# Shaping a minibinder against a bacterial dehydratase

A largely helical protein surface offers a binder no obvious single handle. On this target, a putative pterin-4-alpha-carbinolamine dehydratase from bacteria, greasy side chains lie among small and charged ones, so a partner must cover the nonpolar patches while accommodating their polar neighbours. All structures and outcomes here come from computation, not experiment.

Target sequence: MSPLSFQELESELKQLNGWTIENGKLHRAYQFPSFVEAFGFMSSLALVSEALGHHPEWFNVYNRVTIDLTTHDAGGITSKDIEWARKANQLEQFP

Starting binder: GLKDIVELLKSVLEHLLRAILLFAEDADKEDGKKAVKKYFKAVEEIFDDDDEDEEEKIEKMFKILAGIPKLFKKIAKKYKAKKAKKKAKKQ

Co-folded model of the target and the binder:
Amino acid sequence: MSPLSFQELESELKQLNGWTIENGKLHRAYQFPSFVEAFGFMSSLALVSEALGHHPEWFNVYNRVTIDLTTHDAGGITSKDIEWARKANQLEQFP
Amino acid sequence: GLKDIVELLKSVLEHLLRAILLFAEDADKEDGKKAVKKYFKAVEEIFDDDDEDEEEKIEKMFKILAGIPKLFKKIAKKYKAKKAKKKAKKQ
């Protein structure tokens, strides 16, 4: 699997609200009202990670969650990273 | 306190169920959707039950949590099978 070209990545980013490129990785930072909401959200993403067979680099302090996505075997961002980010955005949009 | 644990369990359970529902919808599996909705209702009923103390709520919520791995495994397997069929078709 090859990394996305710059043009492919740029096109995908237009459809991935809140995600940016940081240090060569697909990046997002979240802030929640409390640890409870932050940990609940991370719990849902644990299932996304297992269902897709693709796992993020992530960091949590209290109500803040930062996520970085890359495909190490490919040496860059691939469609696997994009699909994971898309699922995360879908889960973010619940009421 | 115990009240904080009840709130954390509720958040975890509802978020887990929402993720499972997303994959059940993608797999187009009505039985999976119905099962997830029953779990949502059960969590809400436990949380809102004014007759139970926090220890009773925690116990019931853990029983629901214990059922989550089996539900997820079933739905994720169907999702992965559907994804594999799409990959095979493109060849």

The 91-residue binder meets the target through its first and third helices. Each step makes replacements in the incumbent, the best design so far, and these carry forward only if the result scores above it.

## Along the first helix

Step 1. What do S11Q and V12M in helix 1 do together with K83S in helix 3?

Prediction: The design scores below the incumbent. Binder Ser11 hydrogen-bonds to the backbone of target Val36, Val12 rests against target Phe39, and Lys83 forms a salt bridge with target Glu83. Serine cannot supply that charge, but the variant has no reliable placement, so the cause stays open.

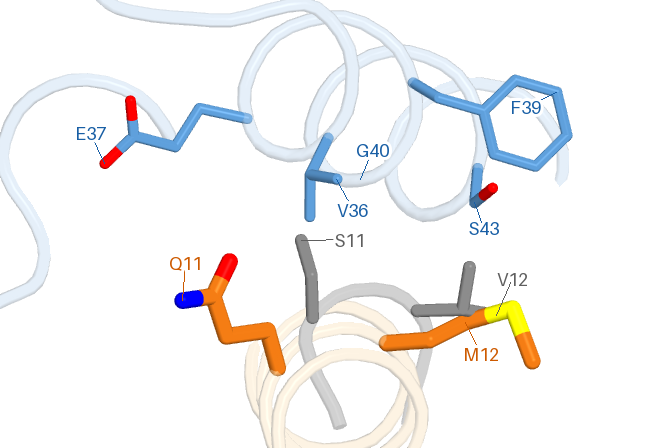
S11Q and V12M near target Val36 and Phe39, with old side chains gray, new ones orange and target residues blue. The close-ups each come from a single predicted structure, whose polar contacts are dashed; the text counts only contacts that most of the models share.

Step 2. How does L22I, farther along helix 1, fare?

Prediction: It scores about level, and the incumbent stays. Isoleucine keeps leucine's contacts with target Gln90 and Leu91 and adds Phe94. Binder Leu21 also reaches Phe94 while His15 leaves it, suggesting that nonpolar contact is mostly redistributed.

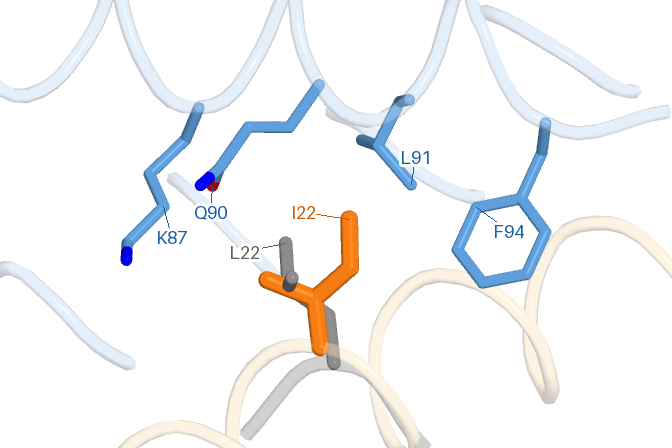
L22I beside target Gln90, Leu91 and Phe94.

Step 3. What follows from L8Y and D26K, both in helix 1?

Prediction: The pair is expected to hurt. Binder Leu8 covers target Val36 and Phe39, and Asp26 pairs with target Lys87. A lysine facing that lysine could be repelled, although the modelled arrangement is too uncertain to separate this from the bulk of tyrosine.

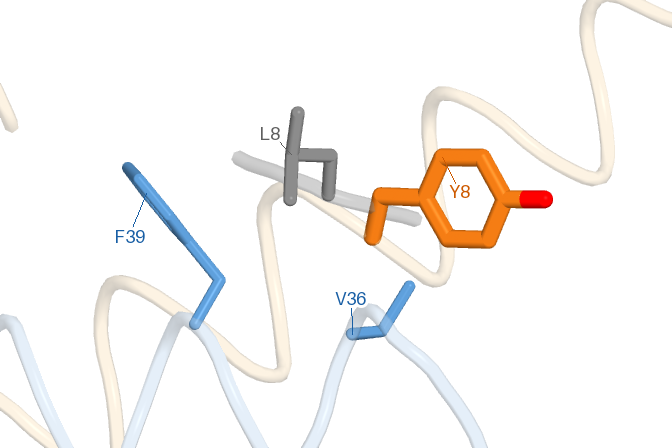
L8Y near target Val36 and Phe39.

Step 4. What is the effect of H15N in helix 1 with E59K in helix 3?

Prediction: The effect is positive, and both replacements enter the incumbent. His15 touches target Gly40, Phe41 and Phe94, whereas the smaller asparagine reaches only Gly40. Binder position 59 has no lasting target contact in either form. The contacts do not explain the gain.

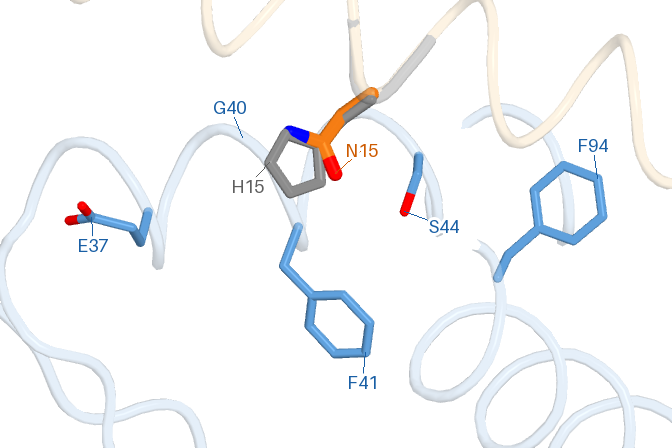
H15N near target Gly40, Phe41 and Phe94.

## Around target Phe39 and Leu47

Step 5. How does V12T in helix 1 combine with F72Y in helix 3?

Prediction: The design scores far below the incumbent and cannot be positioned with confidence. Val12 meets target Phe39, and Phe72 lies against target Leu47, Glu50 and Ala51. Each replacement puts a hydroxyl on a nonpolar side chain, which may be costly to bury without a hydrogen-bond partner.

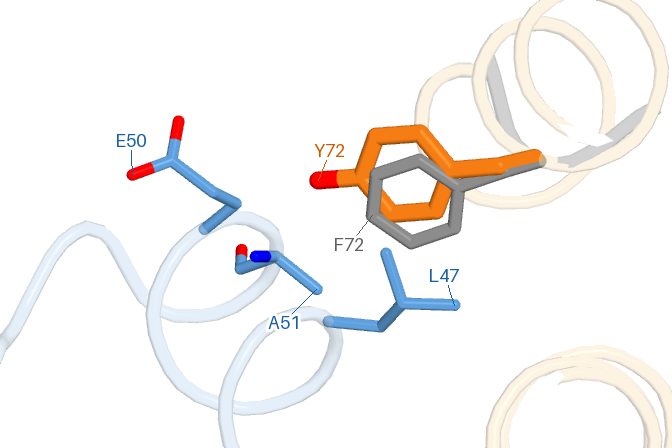
F72Y beside target Leu47, Glu50 and Ala51.

Step 6. What about L16M in helix 1 with K80R in helix 3?

Prediction: The pair is expected to help, and both are kept. Methionine retains leucine's contacts with target Ser43 and Leu47, perhaps fitting them more flexibly. Lys80 rests on target Ala51, while arginine only grazes Glu50 and Ala51. Binder Arg18 also gains a hydrogen bond to the backbone of target Pro95. Neither replacement can be credited alone.

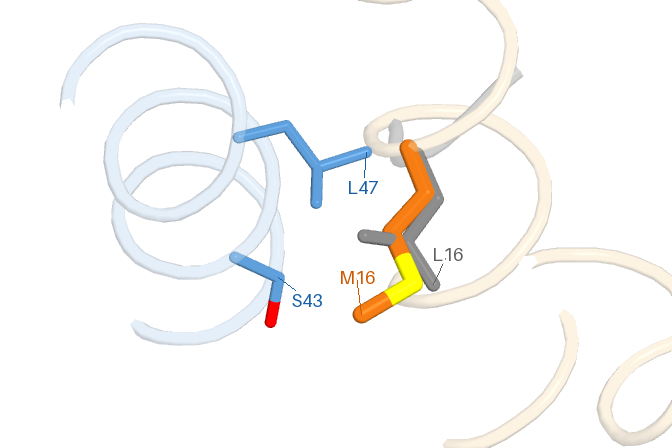
L16M beside target Ser43 and Leu47.

Step 7. How do L8F and V12P, a turn apart in helix 1, fare?

Prediction: The effect is strongly negative. Phe8 adds target Phe35 to the Val36 and Phe39 contacts, and Pro12 still meets Phe39. However, binder Ser11 no longer nestles against target Val36, and Arg18 leaves target Phe94. Proline lacks the backbone NH that a helix needs and may distort this stretch.

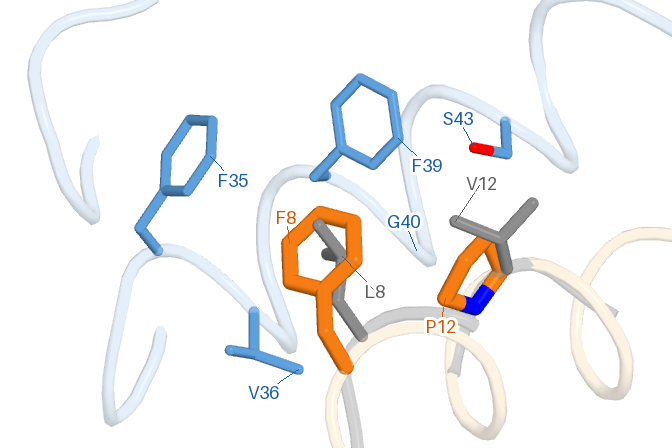
L8F and V12P near target Phe35, Val36 and Phe39.

## Aromatic side chains and their neighbours

Step 8. What happens with R18H in helix 1 and Y79W in helix 3?

Prediction: The variant scores below the incumbent. His18 touches target Leu91 and Phe94 but lacks arginine's bond to Pro95. Trp79 keeps target Leu52 but loses tyrosine's hydrogen bond to target Glu83. Binder Ala19 and Phe23 also lose contact with target Leu47 and Leu52, respectively. The missing hydrogen bonds are a plausible cost.

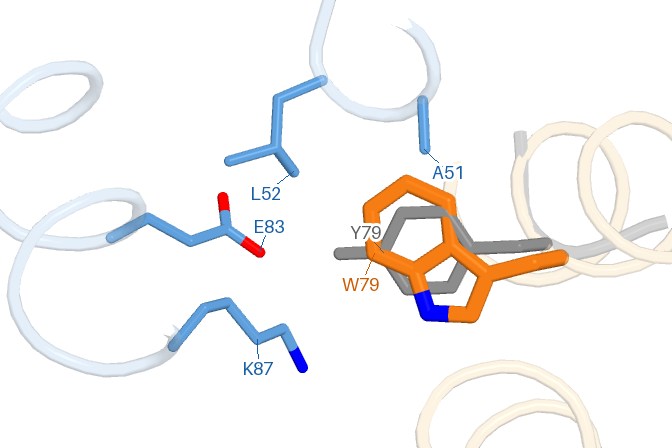
Y79W near target Leu52 and Glu83.

Step 9. What comes of pairing F23H in helix 1 with F72Y in helix 3?

Prediction: It is expected to hurt greatly, and no dependable binding geometry emerges. Phe23 spans target Val48, Ala51, Leu52 and Lys87, while Phe72 also borders Ala51. Making both rings more polar probably suits this greasy patch poorly.

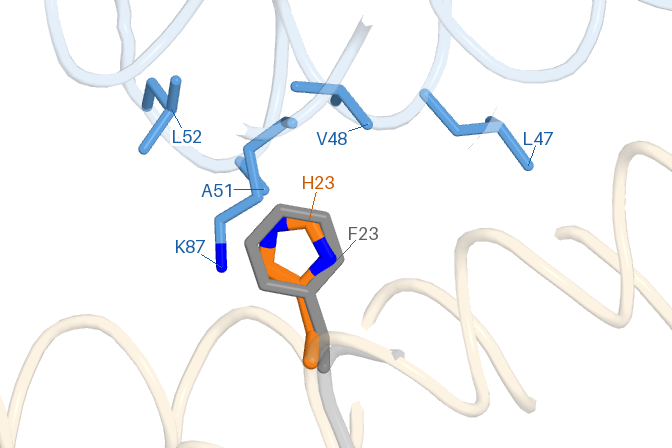
F23H near target Val48, Ala51, Leu52 and Lys87.

Step 10. How does the binder respond to V12Y in helix 1 with R80T in helix 3?

Prediction: It scores far below the incumbent, with its position on the target unresolved. Arg80 only brushes target Glu50 and Ala51, while Val12 sits against target Phe39, where tyrosine may be too large. Valine is never replaced alone, so this remains an inference.

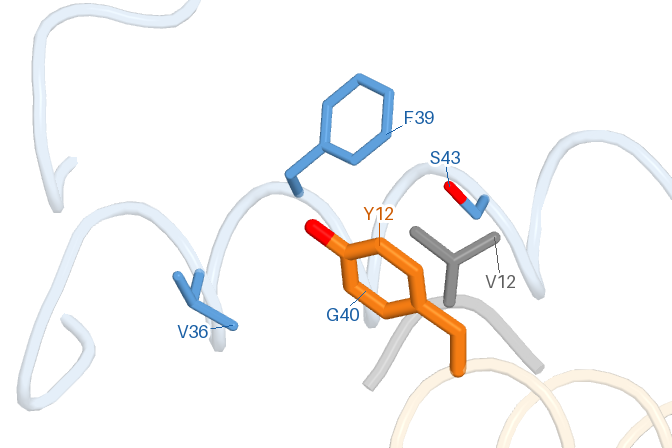
V12Y near target Phe39 and Ser43.

Step 11. What does F23M in helix 1 do on its own?

Prediction: The effect is negative. Methionine keeps target Ala51 but gives up Val48, Leu52 and Lys87. Binder Arg18 shifts from target Phe94 and Pro95 to Gln93, and Ala19 loses target Leu47. New contacts from binder Tyr79 and Arg80 do not compensate. The broad phenylalanine ring apparently covers this patch better than a slender chain.

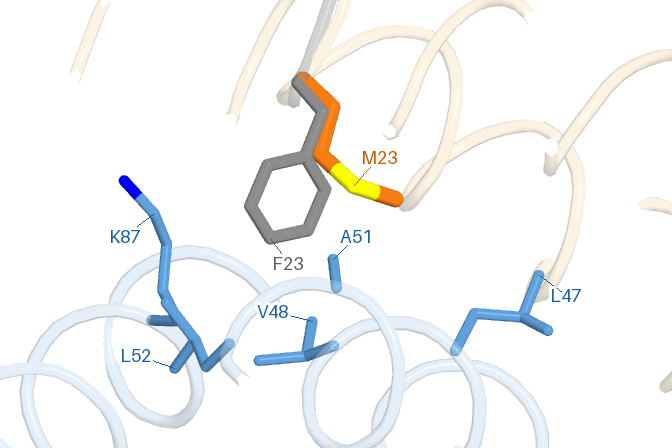
F23M near target Val48, Ala51 and Leu52.

## The target's terminal loop and nearby helix

Step 12. What results from N15H and L22M in helix 1 with I46V in helix 2?

Prediction: The trio scores above the incumbent and replaces it. The restored His15 adds target Phe41 and a hydrogen bond to Glu37. Met22 extends leucine's Gln90 and Leu91 contacts to Phe94, while position 46 stays off the interface.

Binder Arg18 trades its backbone partner Pro95 for Leu91, Asp26 bonds to target Gln90, and Tyr79 reaches target Lys87, though Phe23 loses Leu52. The added hydrogen bonding may contribute, but no replacement is isolated.

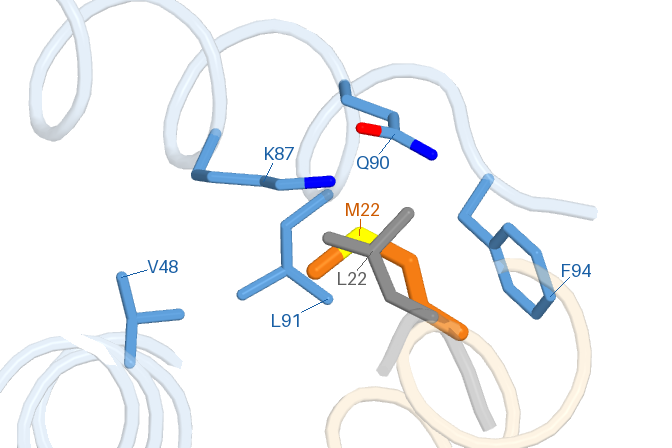
L22M beside target Gln90, Leu91 and Phe94.

Step 13. What is the effect of R18E alone in helix 1?

Prediction: It is strongly negative. Arginine hydrogen-bonds to the backbone of target Leu91 and Phe94, but glutamate merely touches Phe94, and binder Leu21, Met22 and Glu25 all lose that ring. A carboxylate cannot donate hydrogen bonds to backbone carbonyls, so the loop probably loses its tether.

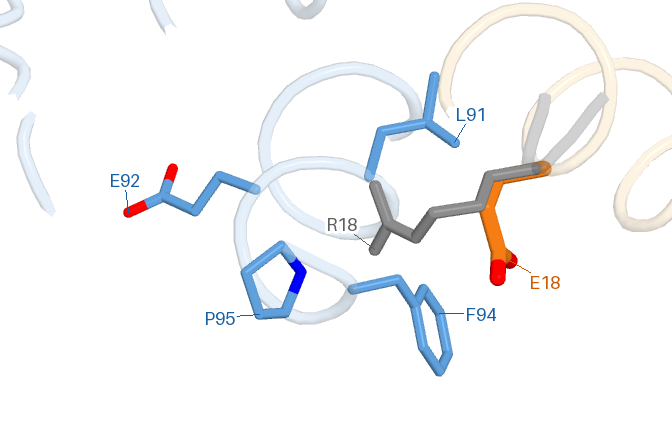
R18E near target Leu91, Phe94 and Pro95.

Step 14. How do I5V and R18H in helix 1 fare with E30K in helix 2?

Prediction: They are expected to hurt. Binder positions 5 and 30 make no persistent target contact before or after. His18 touches target Phe94 without arginine's backbone bonds, Leu21 and Met22 leave Phe94, and Phe23 leaves target Lys87. Histidine's shorter reach is a likely cause, though it is not tested alone.

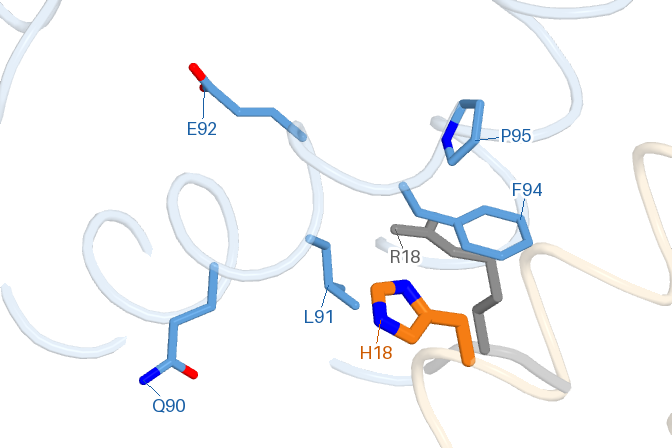
R18H near target Leu91, Phe94 and Pro95.

## The third helix and the edges of the site

Step 15. What do Y79I and K83N do in helix 3?

Prediction: The design scores far below the incumbent and finds no trustworthy fit. Tyr79 lies against target Leu52 and Lys87, and binder Lys83 pairs with target Glu83. Removing both the ring and the positive charge plausibly weakens this edge.

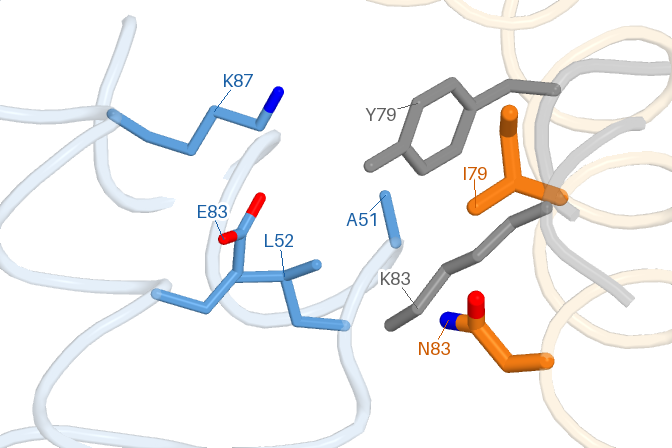
Y79I and K83N near target Leu52, Glu83 and Lys87.

Step 16. What follows from L2D and R18H in helix 1 with Y79W in helix 3?

Prediction: The effect is strongly negative. Position 2 remains away from the target. His18 again lacks the backbone bonds, and binder Leu21, Met22 and Glu25 lose target Phe94. Trp79 holds target Leu52 but not Lys87. The losses at the loop resemble those in step 13, suggesting a shared cause.

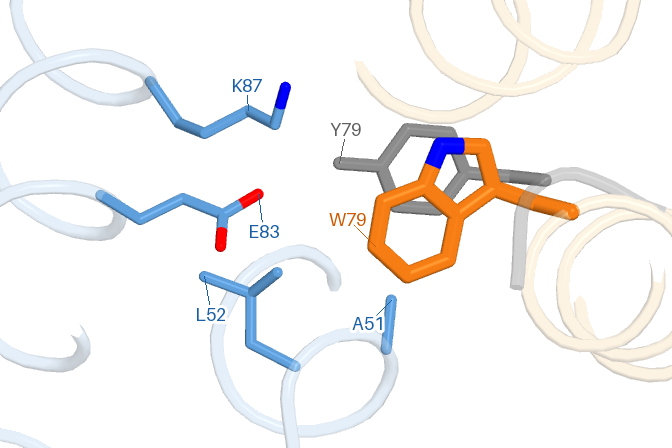
Y79W near target Leu52 and Lys87.

Step 17. How does P69L alone in helix 3 fare?

Prediction: It is expected to help and joins the incumbent. Proline has no regular target contact, and leucine only skims target Leu47. Binder Val12 gains target Ser43, while Arg18 touches target Pro95 and bonds to its backbone. With so little direct contact, the benefit may come from a more regular helix that seats the binder better.

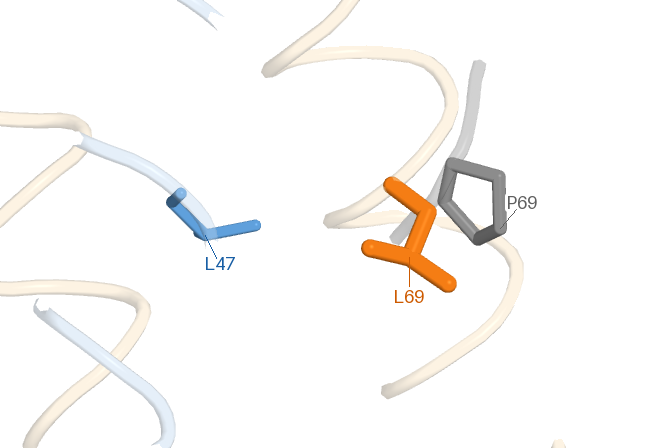
P69L near target Leu47.

Step 18. What do L8M, S11W and E25F do together in helix 1?

Prediction: They score far below the incumbent. Met8 keeps target Val36 and Phe39, Trp11 keeps the bond to Val36 and adds Glu37, and Phe25 still meets target Phe94. Yet binder Val12 loses target Ser43, His15 loses its bond to Glu37, and Arg18 no longer rests against Pro95. The larger side chains may nudge the helix out of place.

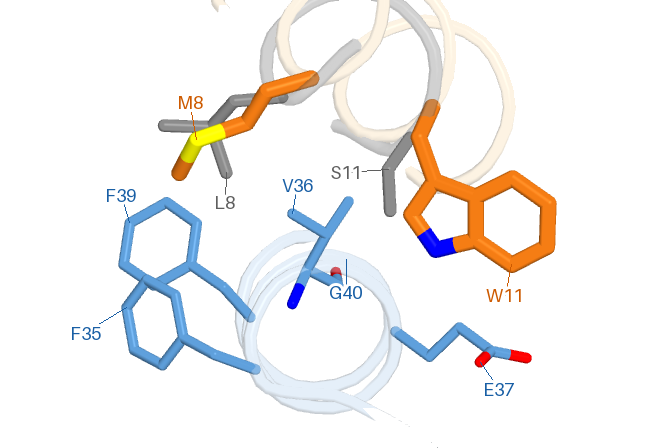
S11W and L8M near target Val36, Glu37 and Phe39.

## What this target wants from a binder

The best design is the incumbent from step 17, which scores far above the start and has a confidently modelled interface. It carries L16M, L22M, I46V, E59K, P69L and K80R, with His15 restored.

Final binder: GLKDIVELLKSVLEHMLRAILMFAEDADKEDGKKAVKKYFKAVEEVFDDDDEDEEEKIKKMFKILAGILKLFKKIAKKYRAKKAKKKAKKQ

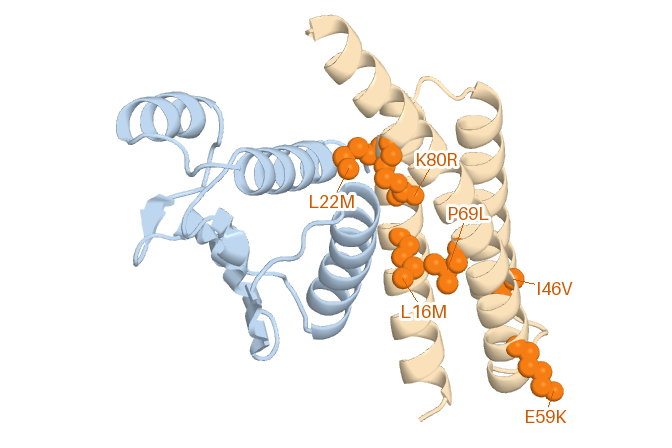
The final complex, with the target pale blue, the binder pale orange and side chains that differ from the start as orange spheres.

The predictions favor a nonpolar centre. Binder Met16, Ala19, Ile20 and Phe72 surround target Leu47, and Phe23 covers target Val48 and Ala51. At the target's loop, they favor a long hydrogen-bond donor, Arg18, with Leu21 and Met22 against Phe94. Leucine is preferred to proline at binder position 69.

At the edges, the best design keeps Leu8, Ser11 and Val12 along target Val36 and Phe39, and Tyr79 against target Leu52. It pairs binder His15 with target Glu37, Asp26 with target Lys87, and Lys83 with target Glu83.

The clearest things to avoid, each tested alone, are glutamate at position 18 and methionine at position 23. Combined replacements also argue, less directly, against polar rings at 23 and 72, extra bulk at 8, 11 and 12, proline at 12, replacing Tyr79, and breaking either salt bridge.